# Side-chain edits in a nanobody against DNA-directed RNA polymerase subunit omega

Target, DNA-directed RNA polymerase subunit omega: MLEPSIDLLQTKINSKYTLVTLSAKRARQISETKKVLVDNPKSHKYVGMALEEVYAEKLYLEEELSI

Starting nanobody, numbered sequentially along the chain: QVQLVESGGGSVQAGGSLRLSCAASGYTSNIILTAWFRQAPGKGDERVAVIDTVLGKPNYADSVKGRFTISQDNAKNTVYLQMNSLKPEDTALYYCASLVLGDNGRLKYNWGQGTQVTVSS

Backbone model:
Amino acid sequence: MLEPSIDLLQTKINSKYTLVTLSAKRARQISETKKVLVDNPKSHKYVGMALEEVYAEKLYLEEELSI
Amino acid sequence: QVQLVESGGGSVQAGGSLRLSCAASGYTSNIILTAWFRQAPGKGDERVAVIDTVLGKPNYADSVKGRFTISQDNAKNTVYLQMNSLKPEDTALYYCASLVLGDNGRLKYNWGQGTQVTVSS
């Protein structure tokens, strides 16, 4: 009943504005954990590493679990 | 996790205004964006407005442009929907959802329970 369409939400994830916010938040996580989801990142900056993760499709929407 | 609580719903006459609030609690620093949705009787869900946490750039459905304004107060972890010039067709259950970034790179939406808005002729 209170479950909106996932397709409506997914179109916003590919927005360039969401990319900026996602990259900034992910870069902060990387700075804290020091764990990057791509092998041998080329960037020396955390935000660059986050962008590499986005291009490699390592950041994606989790399916809802019924459990 | 992140918990969302909506408030501010109620009944108003056409042409009136209401302000909805979506208060977030828990691990709110990982919220990427927050959106308002509505579900009218007999219709599917409609994404009404979206705002992202960092840039604060709003986006609106065509049906509400110029009448609704989404905003956020990050210090209070609260997102607002100012609804002006309300019409009977705006009658719906309004609920918010926040997209949350997990530390494993997974993104998940968290949903509120909703607040009813009823606009009478």
């Amino acid at each position: 009943m209170l479950e909106p369409s996932i397709d409506l939400l997914q179109t916003k994830i590919n927005s360039k504005y969401t990319l900026v916010t996602l990259s900034a938040k992910r870069a902060r996580q990387i700075s804290e954990t020091k764990k990057v989801l791509v092998d041998n990142p080329k960037s020396h900056k955390y935000v660059g590493m986050a962008l590499e993760e986005v291009y490699a499709e390592k950041l994606y929407l989790e399916e809802e679990l019924s459990i | 996790q992140v918990q969302l609580v909506e408030s501010g719903g109620g009944s108003v006459q056409a042409g009136g205004s209401l302000r909805l609030s979506c208060a977030a609690s828990g691990y709110t620093s990982n919220i990427i964006l927050t959106a308002w949705f509505r579900q009218a009787p007999g219709k599917g869900d409609e994404r009404v407005a979206v705002i992202d946490t960092v840039l604060g750039k709003p986006n609106y459905a065509d049906s509400v442009k110029g009448r609704f304004t989404i905003s956020q107060d990050n210090a209070k972890n609260t997102v607002y929907l100012q609804m002006n010039s309300l019409k009977p067709e705006d009658t719906a259950l309004y609920y918010c959802a926040s997209l949350v970034l997990g530390d494993n790179g997974r993104l998940k939406y968290n949903w509120g329970q909703g607040t009813q808005v009823t606009v009478s002729s």

All structures were computed rather than measured, so every effect on binding is a prediction.

## 1. Leu55

With phenylalanine in place of Leu55 in CDR2, the modelled interface was essentially unchanged. Both side chains lay against target Tyr17 and Val20, so the ring found no new partner, and some packing was lost elsewhere. The starting design remained the parent sequence.

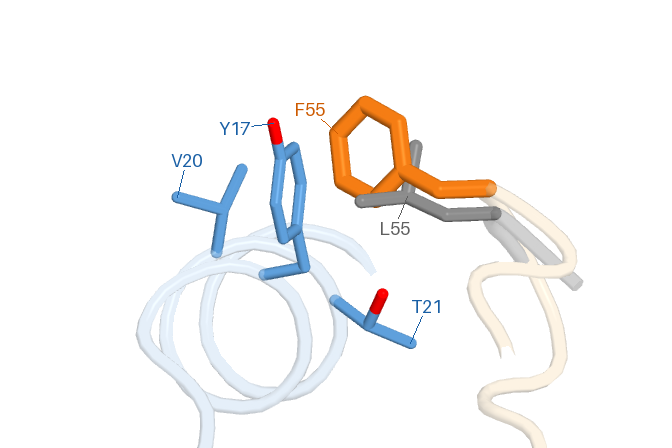
Phenylalanine in place of Leu55, with the old side chain gray, the new one orange and target Tyr17, Val20 and Thr21 blue. The close-ups each come from a single predicted structure, whose polar contacts are dashed; the text goes by what most predictions agree on, which may be fewer bonds.

## 2. Lys57 and Arg106

Asparagine in place of Lys57 and tryptophan in place of Arg106 made the modelled interface deteriorate. The lysine had rested on target Tyr17, while the arginine had hydrogen-bonded to target Tyr60 and touched Glu62. Losing a positive charge beside that glutamate may have mattered, but the candidate could not be placed reliably and was dropped.

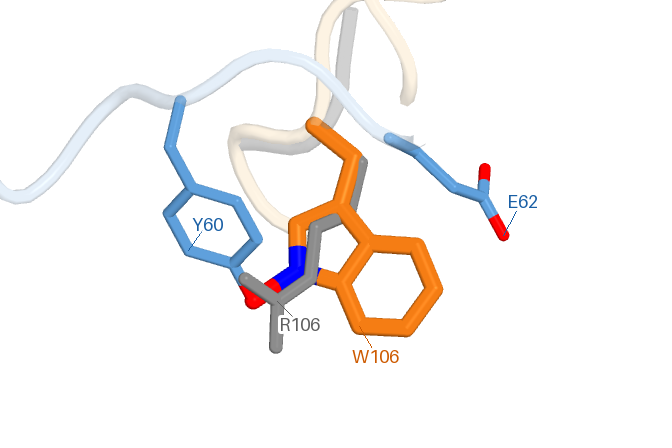
Tryptophan in place of Arg106, beside target Tyr60 and Glu62.

## 3. Thr53, Leu55 and Gly105

This candidate carried leucine in place of Thr53, threonine in place of Leu55 and aspartate in place of Gly105, and its modelled interface deteriorated. The original residues had contacted, respectively, target Lys25, the Tyr17–Val20 patch and the Tyr60 backbone. No dependable pose showed which edit was responsible, and none was kept.

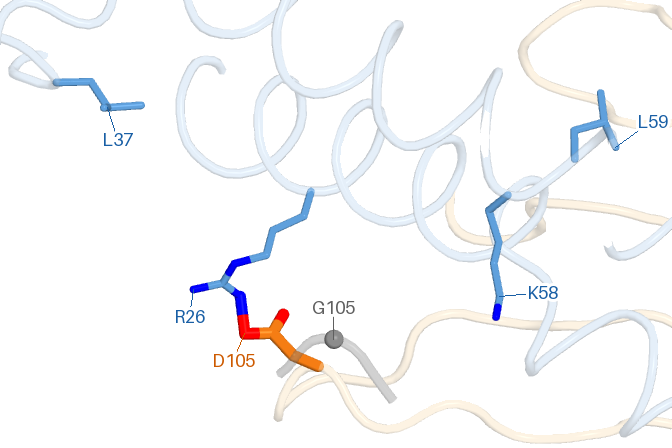
Aspartate in place of Gly105, near target Arg26, Leu37, Lys58 and Leu59.

## 4. Asp103

Leucine in place of Asp103 improved the modelled interface. The aspartate in CDR3 had only grazed target Arg26 and Gln29, whereas the leucine packed against Gln29 and hydrogen-bonded through its backbone to Arg26. A nonpolar side chain was probably easier to bury here than a poorly paired carboxylate. The edit entered the parent sequence.

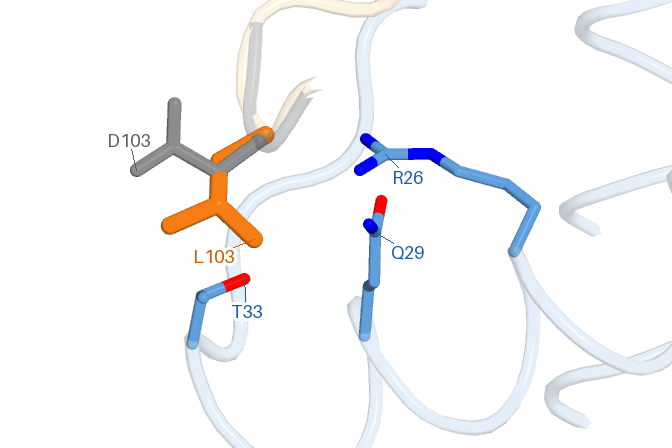
Leucine in place of Asp103, with target Arg26, Gln29 and Thr33.

## 5. Gly105 and Arg106

With phenylalanine in place of Gly105 and serine in place of Arg106, the modelled interface deteriorated sharply. Both original residues had hydrogen-bonded to target Tyr60, the glycine backbone to backbone. A bulky ring may have distorted that pairing, and serine lacks arginine's reach, but the new contacts were uncertain. Both edits were discarded.

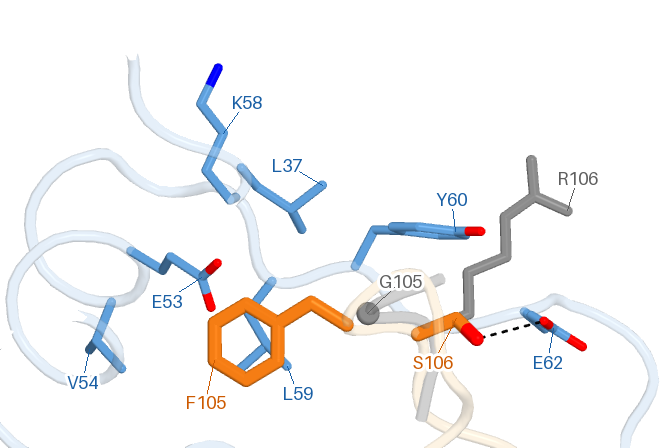
Phenylalanine in place of Gly105 and serine in place of Arg106, with target residues including Leu59, Tyr60 and Glu62.

## 6. Ile32 and Leu101

Alanine in place of Ile32 and proline in place of Leu101 caused a large deterioration in the modelled interface. The original pair had covered Thr21, Leu22, Lys25, Arg26 and Gln29 on the target helix. Alanine offers less surface and proline constrains the backbone, so either could have left the binder without a settled pose. The parent sequence stood.

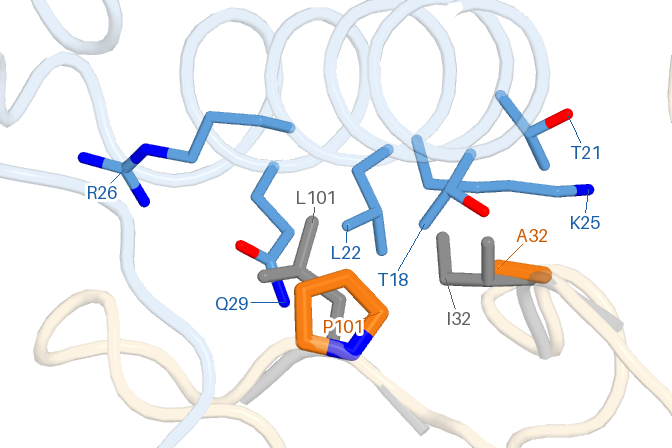
Alanine in place of Ile32 and proline in place of Leu101, with target residues including Leu22, Lys25 and Gln29.

## 7. Ile32

Valine in place of Ile32 left the modelled interface about level and was not adopted. Shorter by one carbon, this CDR1 side chain still reached target Thr21 but lost Leu22 and Lys25, and binder Thr53 also parted from that lysine. Modest trimming appeared tolerable.

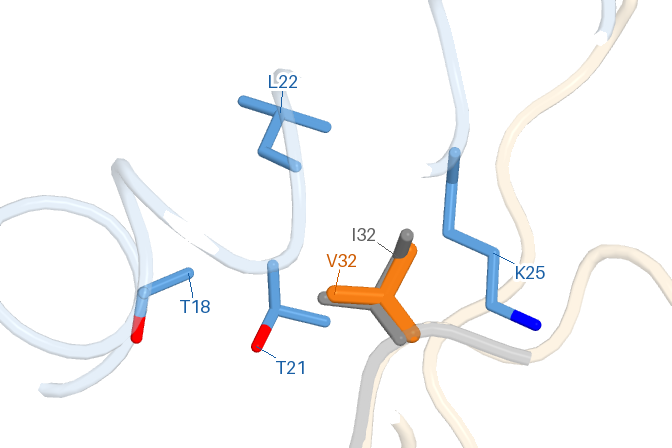
Valine in place of Ile32, facing target Thr18, Thr21, Leu22 and Lys25.

## 8. Leu55 and Leu101

When isoleucine in place of Leu55 was paired with histidine in place of Leu101, the modelled interface deteriorated severely. Binder Leu101 had nestled among target Leu22, Lys25, Arg26 and Gln29, whose aliphatic portions may suit a polar ring poorly. The pose was unreliable, however, and the isoleucine could also have contributed. Neither edit was retained.

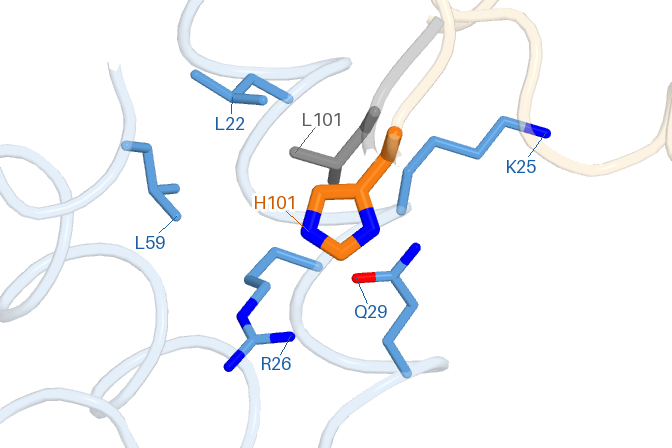
Histidine in place of Leu101, overlaid on the earlier pose with target Leu22, Lys25, Arg26, Gln29 and Leu59.

## 9. Ile32

Leucine in place of Ile32 made little difference to the modelled interface. The isomer preserved packing with target Thr21, Leu22 and Lys25, suggesting that the branch point mattered little, although a few contacts near the target's N-terminus disappeared. The parent sequence kept isoleucine.

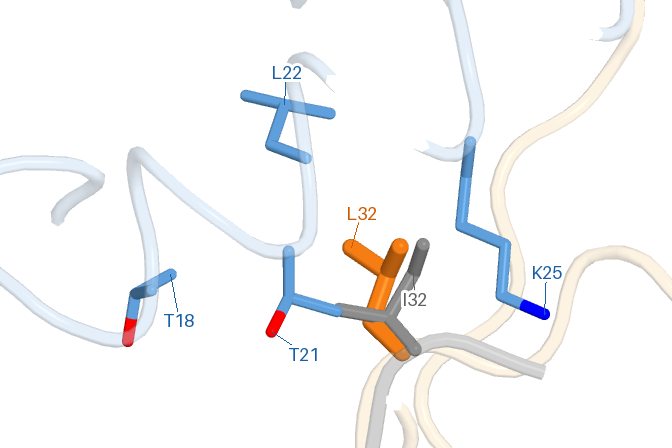
Leucine in place of Ile32, facing target Thr18, Thr21, Leu22 and Lys25.

## 10. Gly105 and Leu107

With leucine in place of Gly105 and isoleucine in place of Leu107, the modelled interface deteriorated greatly. These positions had paired with the target backbone at Tyr60 and Glu62, and binder Leu107 had also leaned on target Leu22, Tyr60 and Leu61. Added bulk near the main chain may have disturbed the pairing, though no trustworthy pose emerged. The candidate was set aside.

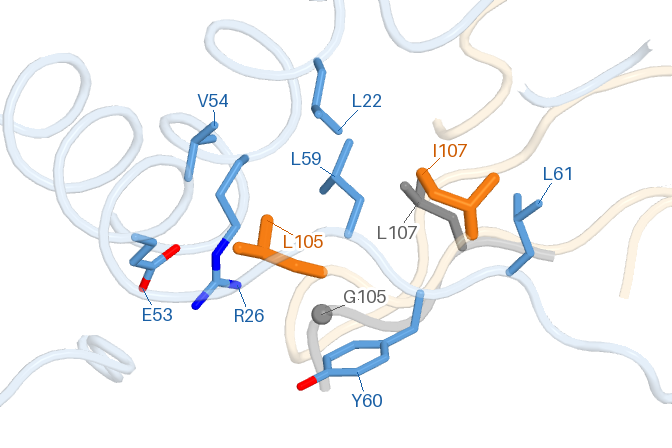
Leucine in place of Gly105 and isoleucine in place of Leu107, with target residues including Leu22, Tyr60 and Leu61.

## 11. Asn104

Aspartate in place of Asn104 improved the modelled interface and was carried forward. Both residues merely brushed target Leu37, but the aspartate also approached target Lys58, possibly adding weak electrostatic attraction. Binder Leu103 gained packing with target Thr33, while it and binder Tyr109 each lost a hydrogen bond, so the contacts did not clearly explain the gain.

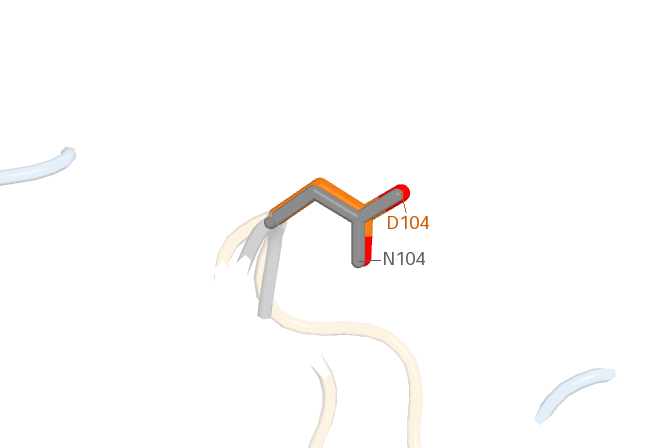
Aspartate in place of Asn104, with no target residue near enough to draw.

## 12. Gly102 and Tyr109

Together, tyrosine in place of Gly102 and tryptophan in place of Tyr109 improved the modelled interface. Position 102 still only skimmed target Gln29, and position 109 exchanged packing with target Leu9 for a glancing contact with Leu61. Binder Phe37 and Trp111 both left target Pro4. These contacts offered no explanation for the improvement. Both edits joined the parent sequence.

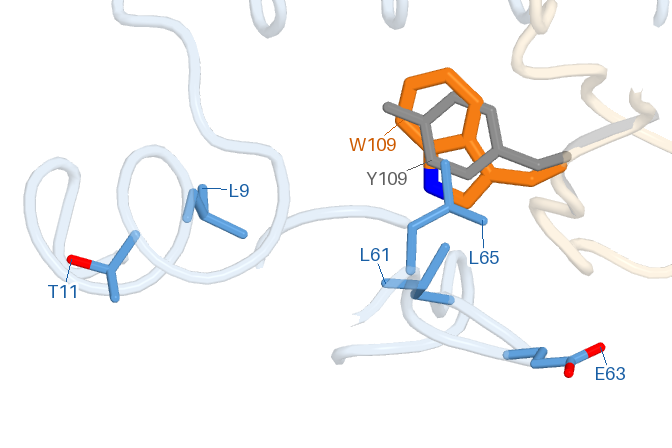
Tryptophan in place of Tyr109, among target Leu9, Thr11, Leu61, Glu63 and Leu65.

## 13. Lys108

With arginine in place of Lys108, the modelled interface held steady. Arginine formed a salt bridge with target Glu62, which lysine had scarcely reached, but the cost of desolvating the charges may have offset it. Lysine stayed.

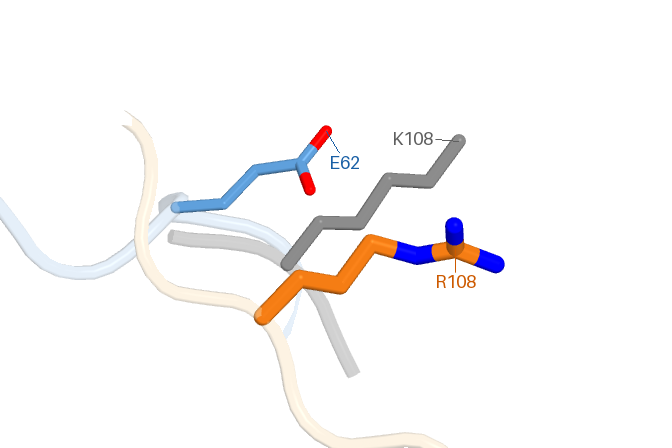
Arginine in place of Lys108, beside target Glu62.

## 14. Tyr27 and Gly105

Serine in place of both Tyr27 and Gly105 made the modelled interface deteriorate steeply. The tyrosine had been marginal to target Gln29, whereas the glycine had bonded to the target's Tyr60 backbone. The loop may need a conformation that favors glycine, although that edit was not isolated and the pose was unresolved. The candidate was rejected.

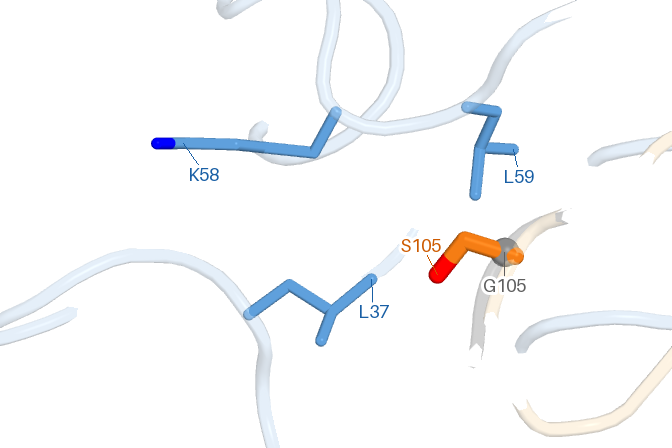
Serine in place of Gly105, near target Leu37, Lys58 and Leu59.

## 15. Leu107

Serine in place of Leu107 improved the modelled interface. It gave up packing with target Leu22 and Tyr60 but kept the Leu61 contact and the backbone pairing with Tyr60 and Glu62. Its hydroxyl added a hydrogen bond to the Tyr60 backbone, plausibly reinforcing that pairing. Elsewhere, alongside some losses, binder Leu33 reached target Thr21 and binder Arg47 engaged target Ile67. This candidate became the parent sequence.

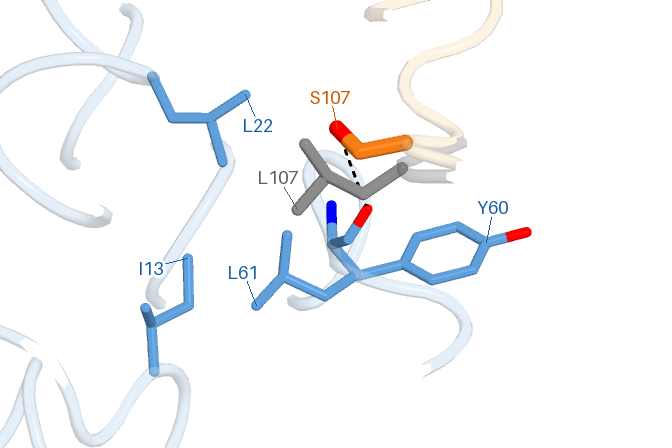
Serine in place of Leu107, with target Ile13, Leu22, Tyr60 and Leu61.

## 16. Ser29, Ile32 and Leu55

With aspartate in place of Ser29, valine in place of Ile32 and phenylalanine in place of Leu55, the modelled interface improved, and all three were kept. The aspartate preserved a backbone hydrogen bond to target Lys25 and brought a complementary charge, while the valine maintained isoleucine's contacts. Binder Leu55 had by now lost steady contact, and the larger ring reached target Val20 and Thr21. The valine and phenylalanine had each been neutral in earlier backgrounds, so the gain could reflect the aspartate, the combination or the altered context.

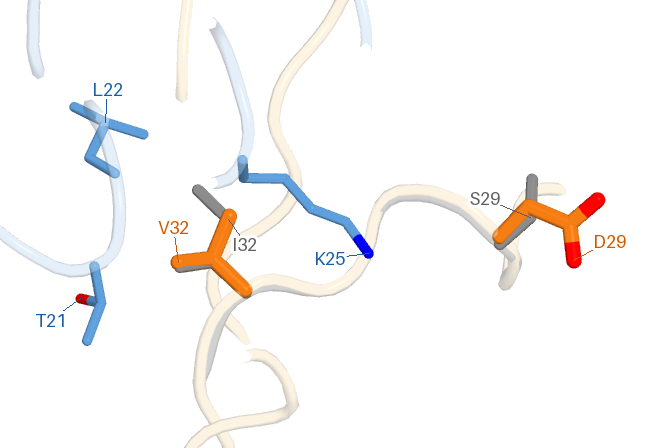
Aspartate in place of Ser29 and valine in place of Ile32, with target Thr21, Leu22 and Lys25.

## 17. Leu33

Phenylalanine in place of Leu33 gave a comparable modelled interface and was not retained. The ring kept target Tyr17 and Thr18 and added Thr21 and Ile67. However, binder Val50 and Asp52 each lost an interaction with that tyrosine, perhaps cancelling the benefit.

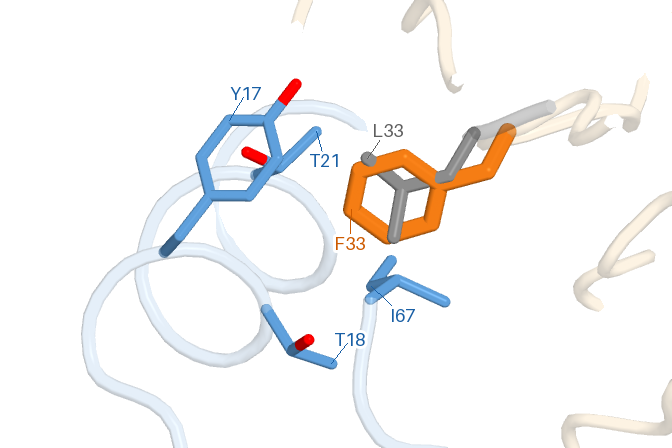
Phenylalanine in place of Leu33, among target Tyr17, Thr18, Thr21 and Ile67.

## 18. Asp104

Tyrosine in place of Asp104 left the modelled interface much as it was. Like aspartate, it lay at the fringe of target Leu37 and Lys58, suggesting that a negative charge was not essential here. The parent sequence was unaltered.

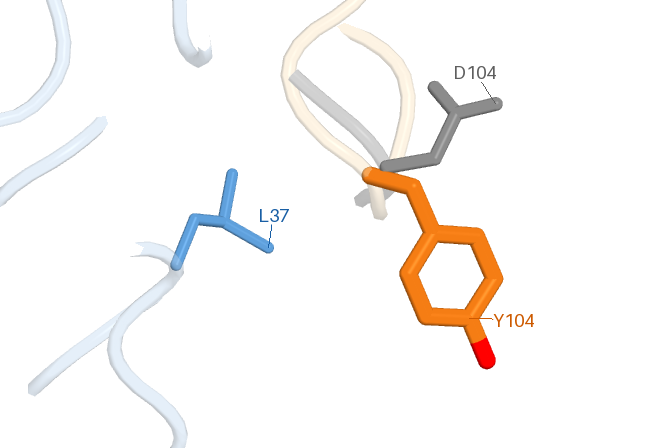
Tyrosine in place of Asp104, near target Leu37.

## What the predictions favored

Candidate 16 was the best design, with a confidently modelled interface far better than the starting one. It carried Asp29, Val32, Phe55, Tyr102, Leu103, Asp104, Ser107 and Trp109.

Final sequence: QVQLVESGGGSVQAGGSLRLSCAASGYTDNIVLTAWFRQAPGKGDERVAVIDTVFGKPNYADSVKGRFTISQDNAKNTVYLQMNSLKPEDTALYYCASLVLYLDGRSKWNWGQGTQVTVSS

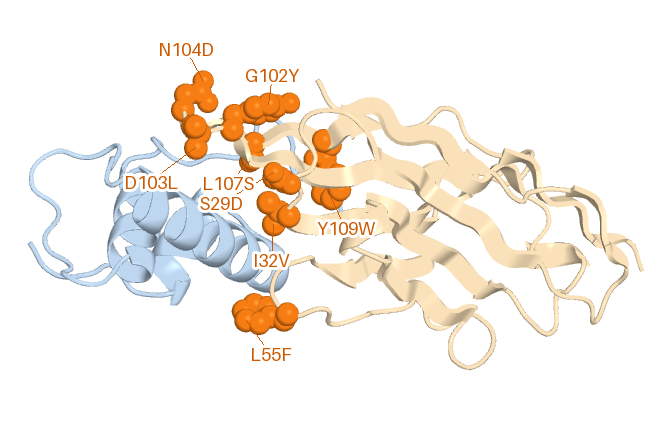
The final complex, with the target pale blue, the binder pale orange and the changed side chains as orange spheres.

The predictions favored nonpolar cover along the target helix from Tyr17 to Gln29. The binder supplied this through a medium-sized aliphatic residue at 32, leucine or phenylalanine at 33, phenylalanine at 55 and leucines at 101 and 103, with Asp52 adding hydrogen bonds. They also favored backbone pairing with target Tyr60 and Glu62, through glycine at binder position 105 and a small hydroxyl side chain at 107. Beside this pairing, binder Arg106 formed a salt bridge with target Glu62, and binder Trp109 covered target Leu65 and Ile67.

The edits to avoid were replacements of binder Gly105, Leu101 or Arg106. Every such candidate deteriorated, although each also carried other edits. An extra salt bridge at 108 or more bulk at 33 or 104 brought no predicted gain in binding.